Minibinder variants against phosphoesterase HXTX

The target is phosphoesterase HXTX from Bacteroidota: MQADPLLLTLKTDQKTQEYFDSLRKQYFPAERNWLDAHVMLFHQLPAGEQQILSDIADIAASTTAFGIDIIAPKHIGRGVAYKIESPQLLMIHKRMQALWQQWLIPQDKHSLWPHITIQNKVDPVVAQATLVKVAERFEPFKAVAKGLMLWEYKGGPWNFVAEWLFKAN

The starting design is a 75-residue minibinder: LFDYNFFFDDDLEGNYKEQFDYLMKLMKKNGNYNKEAEKFLLELFKIAKKIFEEKGPEPVFAFVAKLIMDYEKSQ

This is the structural model for those sequences.
């Protein structure tokens, strides 16, 4: 019996979560929209590796909640995502990549392009139409990274496992 | 790659590959897909892969979106 793989995401402030959850409900194909909006950090981590859990806990305990910038909606080929800029998030991600290199799948070895997907699995022309709509009135805004969330992949929807909050400001 | 990451809605590498597949299908529909066109798309795909590895996903999506747009305008 193989344990299910784990996924790691960034926890944002509640207002930002609700903002993107709403856009995802509006634009993600309803029959495929099984997840809330999320900032993906790692797509597949091995279950049962205590070092991964202890490293997440250590990183969270040594991190104060920090700002991230929501820059703009972008075409992602078959959908739309919002680009995030945060040098601190990139630094934390690179640190985790270095700690976990032996377990990373190729997808997780790339440099992070932080983003929040609101639509995927549509034809490119549909994604372009969505991009035009959401970009028309968009103004960049600041959000807060609050912690790290770990999930278990179960063949479709994710099961929540745990979260670790960053230190408060 | 597709089989492993198909169920994630955050497979950016898969997304640009599917953009190329979309373009190929559009060319076949319009009667423009032959061995020369296939060779040309494969070379563009190698360029896209290199951009993805060196600069990340954002410039790749712009690159392939422009290819699709330019092709559609030429039809």
């Amino acid at each position: 019996m193989q344990a299910d793989p784990l996924l790691l995401t960034l926890k944002t402030d509640q207002k930002t979560q609700e903002y993107f959850d709403s856009l995802r409900k509006q634009y993600f194909p309803a029959e495929r929209n099984w997840l809330d909006a999320h900032v993906m950090l790692f797509h597949q981590l091995p279950a049962g590796e205590q070092q991964i859990l202890s490293d997440i806990a250590d990183i969270a305990a040594s991190t104060t909640a920090f700002g991230i910038d929501i820059i703009a909606p972008k075409h992602i080929g078959r959908g739309v995502a919002y680009k995030i800029e945060s040098p601190q998030l990139l630094m934390i991600h690179k640190r985790m990549q270095a700690l976990w290199q032996q377990w990373l799948i190729p997808q997780d070895k790339h440099s992070l392009w932080p983003h929040i997907t609101i639509q995927n699995k549509v034809d490119p022309v549909v994604a372009q139409a969505t991009l035009v709509k959401v970009a028309e009135r968009f103004e960049p805004f600041k959000a807060v990274a609050k912690g790290l969330m770990l999930w278990e992949y179960k063949g479709g929807p994710w099961n929540f496992v745990a979260e670790w909050l960053f230190k408060a400001n | 790659l597709f089989d492993y990451n198909f169920f994630f809605d955050d497979d950016l590498e898969g997304n640009y590959k599917e953009q190329f597949d979309y373009l190929m299908k559009l060319m076949k529909k319009n009667g423009n897909y032959n061995k020369e066109a296939e060779k040309f798309l494969l070379e563009l795909f190698k360029i896209a892969k290199k951009i993805f590895e060196e600069k990340g996903p954002e410039p790749v999506f712009a690159f392939v979106a422009k290819l699709i747009m330019d092709y559609e305008k030429s039809q």

All structures and binding effects described here are computed, not measured.

The first mutant combines L12Y, E18Q and F52P, and its predicted binding is severely impaired relative to the starting baseline. In that baseline, binder L12 rests against target I76, W113 and H115, binder E18 pairs with target R78, and binder F52 meets target H110. The mutant cannot be placed reliably. Proline may disrupt helix 2, or tyrosine may crowd the leucine's site, but neither is tested alone.

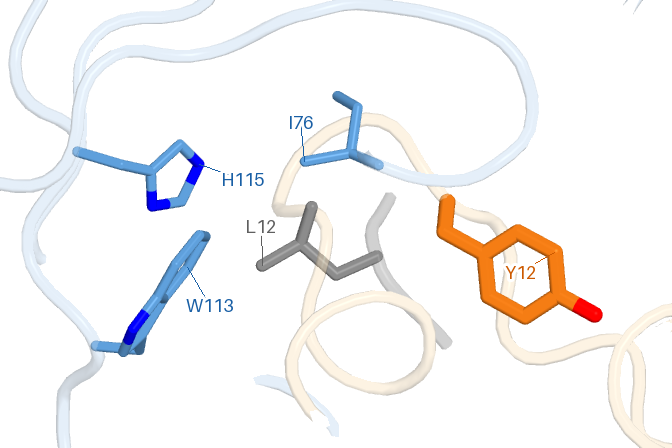
L12Y beside target I76, W113 and H115, with the old side chain gray, the new one orange and target residues blue. Only one of the repeated predictions is pictured each time, with dashes for its possible hydrogen bonds; the text follows the consensus of the predictions, so the two can differ.

Together, E18D, Q19H and F61Y are expected to make binding inferior to the baseline. Binder Q19 in helix 1 and F61 in helix 3 both lie against target G77, and the ring also covers target H75 and I76. No dependable pose emerges, so a poorer fit on this stretch is only a guess.

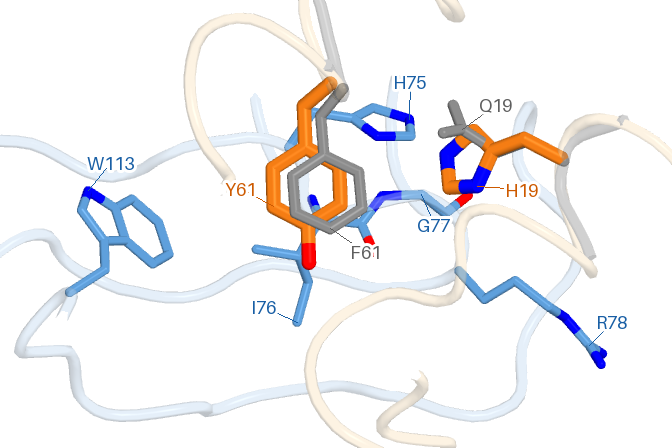
Q19H and F61Y, laid onto the baseline pose, with target H75, I76, G77, R78 and W113.

Carrying D9E alone, the binder is predicted to underperform the baseline by a wide margin. D9, in the binder's N-terminal loop, forms a salt bridge with target R24, touches F28 and hydrogen-bonds to H38 and, through backbone, N120. Glutamate keeps the charge, so its extra length may sit badly in the loop as it stands, though the model is too uncertain to tell.

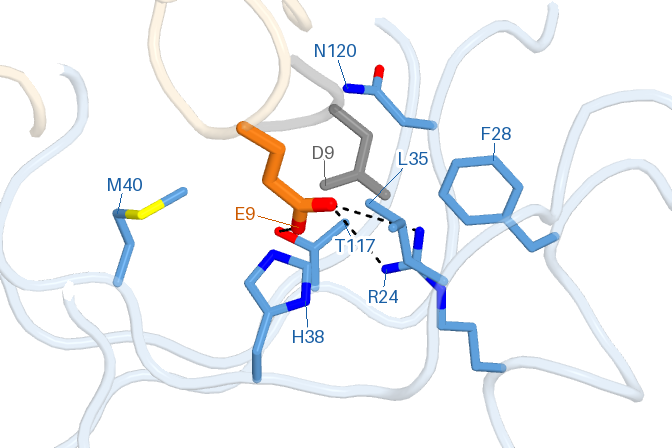
D9E among target R24, F28, H38 and N120.

The A65L mutant has improved predicted binding. The alanine in binder helix 3 makes no consistent contact, whereas leucine reaches target H75, probably extending the nonpolar patch formed by binder F61 one turn away. A65L joins the baseline.

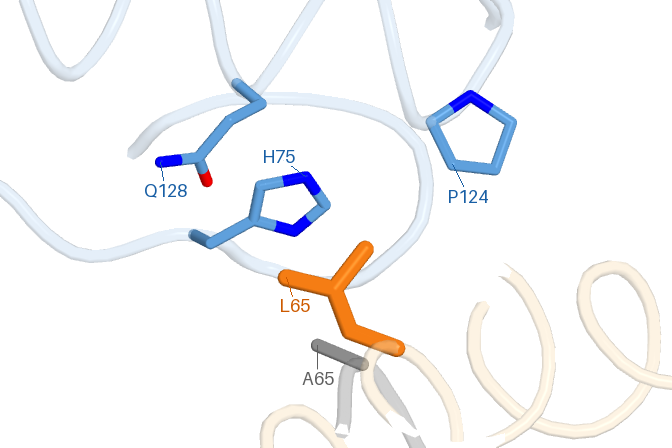
A65L with target H75, P124 and Q128.

The combination of F6Y, D9S and E18T makes modelled binding weaker than the new baseline's. Binder S9 keeps the backbone hydrogen bond to target N120 but loses the salt bridge to R24 and the packing against F28 and L35. Binder Y6 and T18 only graze target K121 and R78, respectively. The losses at position 9 are a plausible cause, though not an isolated one.

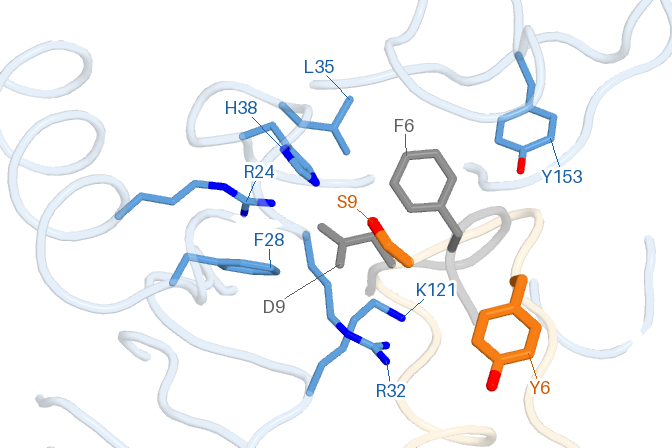
D9S and F6Y with target R24, F28, L35, K121 and Y153.

With F7L, the binder roughly matches the baseline in predicted binding. The loop phenylalanine leans on target Q44 and Y153, while leucine finds no lasting partner, suggesting that this packing contributes little. The baseline keeps F7.

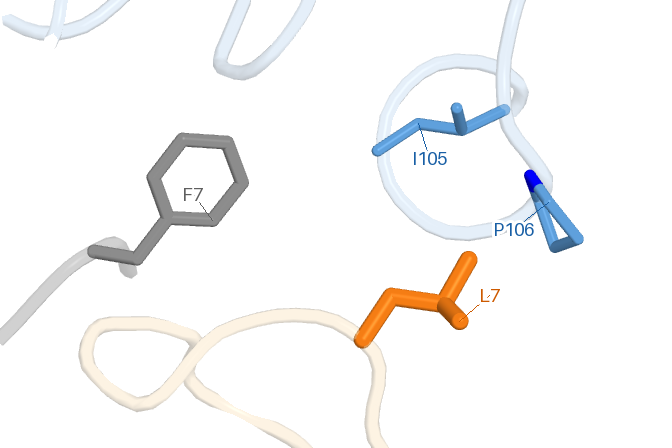
F7L near target I105 and P106, with the old binder laid onto the new pose.

For the mutant with F6D, F8D and D9E, computed binding is improved. Binder F6 only brushes target Y153, but D6 forms salt bridges with target R32 and R78 and backbone hydrogen bonds with R32 and K121. Binder position 8 trades packing against target H43 for a backbone hydrogen bond to K121, and binder E9 retains the aspartate's partners. The added acids appear to suit this basic surface. D9E, harmful alone in the starting design, is accommodated here, so its effect seems to depend on its surroundings. All three changes are carried forward.

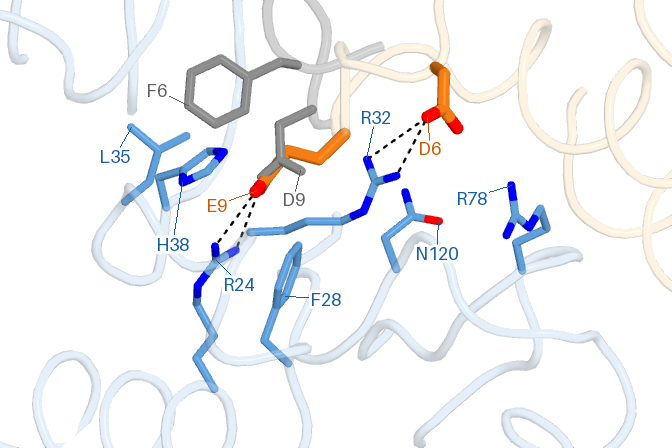
D9E and F6D with target R24, F28, R32, L35, R78 and N120.

The changes E18D, F61V and E72P are expected to leave binding far inferior to the baseline. Beforehand, binder E18 pairs with target R78 and K121, binder F61 covers target H75 to G77, and binder E72 hardly reaches target V125. The mutant has no trustworthy pose. Losing the ring or putting proline into helix 3 could each be costly.

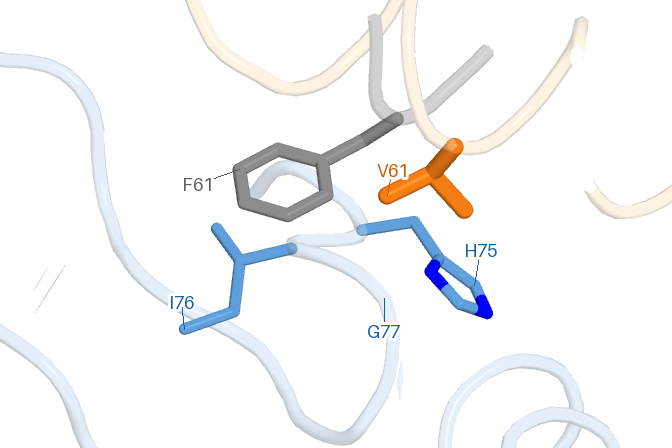
F61V against target H75, I76 and G77.

The binder carrying D10Y underperforms the baseline in predicted binding. The loop aspartate hydrogen-bonds to target H38, a bond that tyrosine gives up while reaching target L35, Y153 and W158. Meanwhile, binder D6 loses its salt bridge to target R32 and its backbone bond to K121. The bulky ring seems to win contacts at the expense of the surrounding loop.

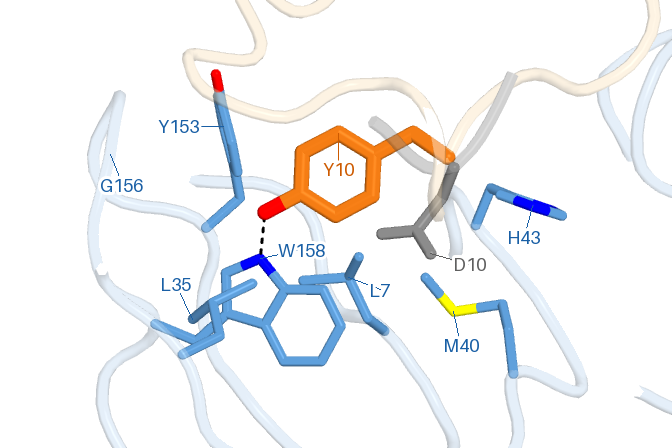
D10Y among target L35, M40, H43, Y153 and W158.

In the mutant with E9W, D10T and F61S, modelled binding is greatly impaired. These changes remove the binder side chains that pair with target R24, hydrogen-bond to H38 and cover H75 to G77. With no reliable placement, the damage cannot be divided among them.

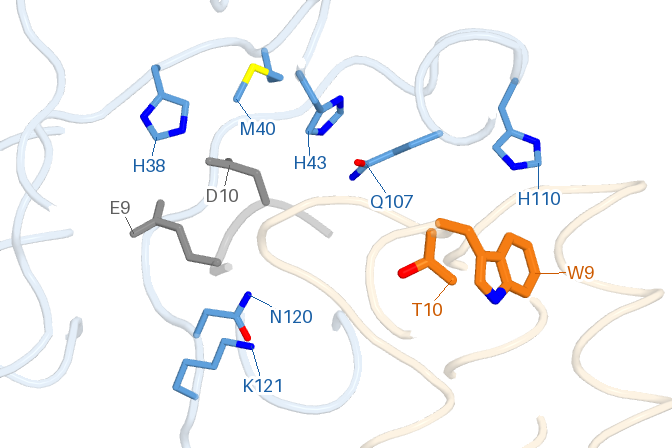
E9W and D10T, laid onto the baseline pose, with target H38, M40, H43, Q107 and N120.

E18G is predicted to make binding superior to the baseline. Glycine in binder helix 1 gives up salt bridges to target R78 and K121, but binder Y4 now lies against and hydrogen-bonds to that arginine, and binder D6 pairs with the lysine. Removing the glutamate may free both target residues to engage the loop. E18G enters the baseline.

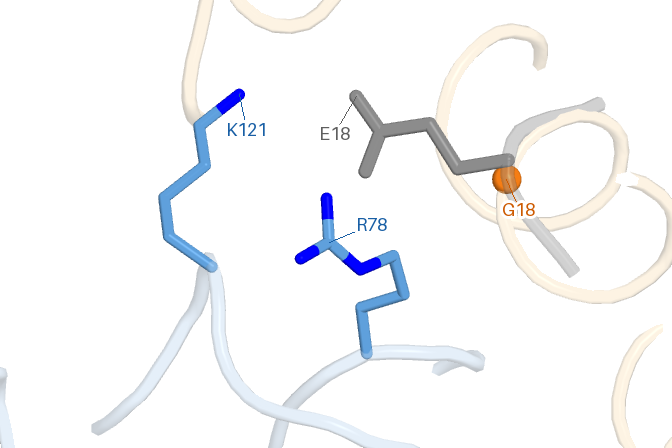
E18G beside target R78 and K121.

With F52H, the binder about equals the baseline in computed binding. Either ring in helix 2 rests on target H110. Binder E53 gains a hydrogen bond to that residue, while binder Y4 and D6 lose some polar contacts, perhaps an even trade. The change is not kept.

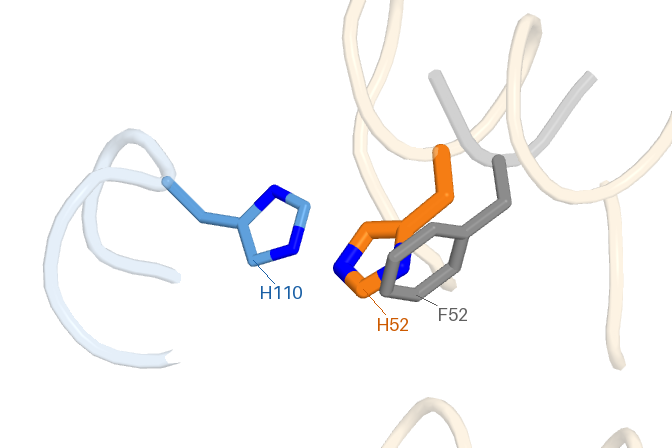
F52H against target H110.

The D11K mutant is sharply impaired in predicted binding. Binder D11 only skims target Q107 and the mutant has no credible pose, so direct contacts do not explain the result. A positive charge may be unwelcome in an acidic loop that faces basic target residues.

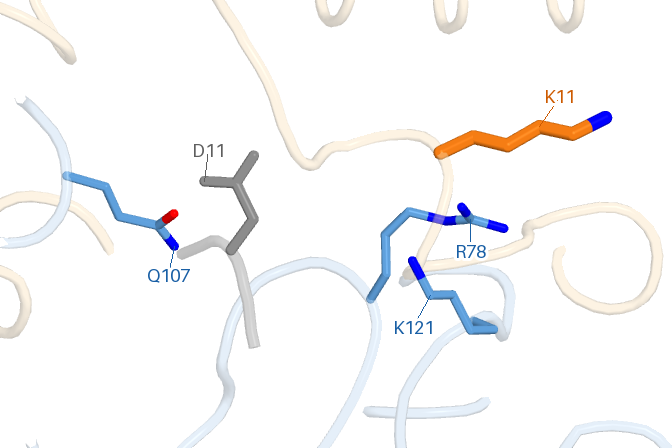
D11K, laid onto the baseline pose, with target R78, Q107 and K121.

D10N leaves expected binding on par with the baseline. Asparagine preserves the hydrogen bond to target H38, the packing against M40 and the backbone bonds to H43 and Q107. Size and hydrogen bonding therefore seem to matter more here than charge. The baseline retains D10.

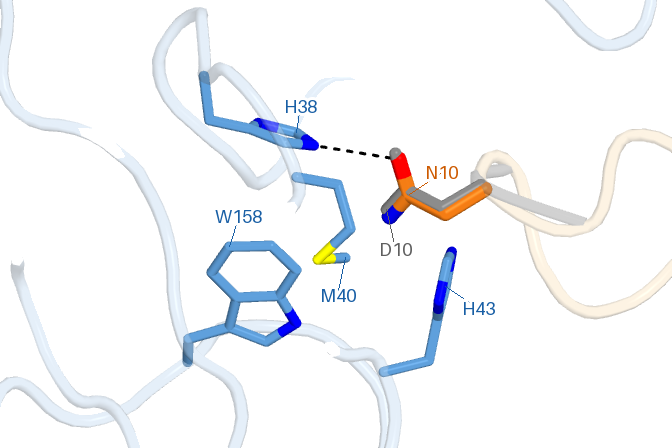
D10N with target H38, M40, H43 and W158.

Carrying D11G, the binder falls below the baseline in modelled binding. Glycine, like the aspartate, scarcely meets the target, but binder Y4, D6 and E9 each lose a contact, with target R78, K121 and F28 respectively. Taken with D11K, this suggests that the aspartate supports the loop's shape or charge.

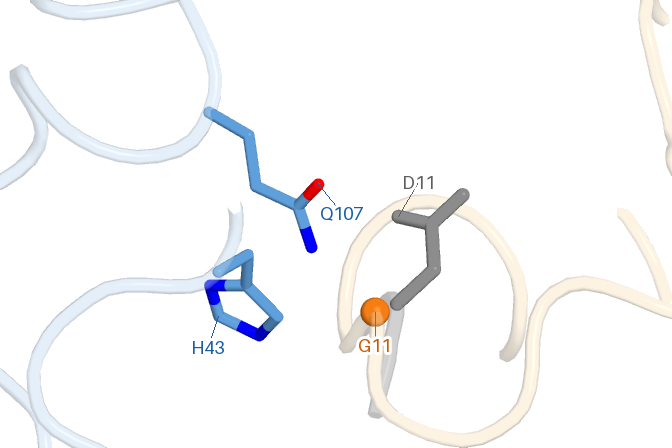
D11G near target H43 and Q107.

Y4W, E9R and Q19F together are predicted to make binding far inferior to the baseline. Binder R9 abandons target R24 for L7, H43, Q44 and Y153. Binder W4 keeps only a glancing contact with target R78, and binder position 19 moves from target G77 to P124. The pose shifts, and binder D6 and D8 lose contacts. Repulsion between binder R9 and target R24 may contribute, but that change is not tested alone.

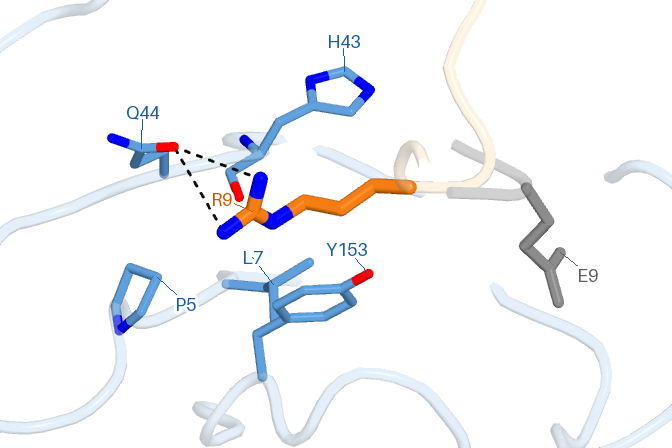
E9R with target L7, H43, Q44 and Y153, with the old binder laid onto the new pose.

The best design overall carries F6D, F8D, D9E, E18G and A65L, and is predicted to bind far better than the start: LFDYNDFDEDDLEGNYKGQFDYLMKLMKKNGNYNKEAEKFLLELFKIAKKIFEEKGPEPVFAFVLKLIMDYEKSQ

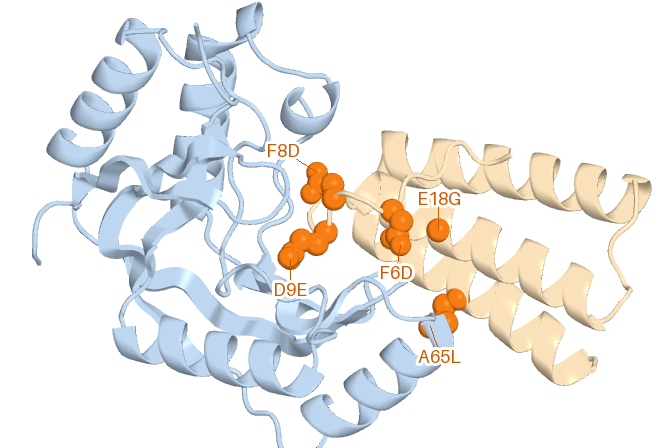
The whole final complex, with the target pale blue, the binder pale orange and side chains that differ from the start as orange spheres.

The predictions favor an acidic binder loop facing target R24, R32, R78 and K121. That means aspartates at binder positions 6 and 8 together with glutamate at 9, a compact hydrogen-bonding residue such as aspartate or asparagine at 10, and aspartate at 11. With this loop, glycine is preferred to glutamate at 18, apparently leaving target R78 available to binder Y4. Leucine at binder position 65 adds nonpolar contact with target H75. The best design also retains binder L12 and F61 as hydrophobic contacts and E58 as a partner for target K74 and K83, although none is tested individually. Binder positions 7 and 52 tolerate the changes tried. The predictions disfavor a bulky ring at 10, lysine or glycine at 11, and lengthening D9 in the original loop. Less certainly, since the changes come in groups, they also argue against removing the acid at 9, replacing F61 or putting proline in the helices.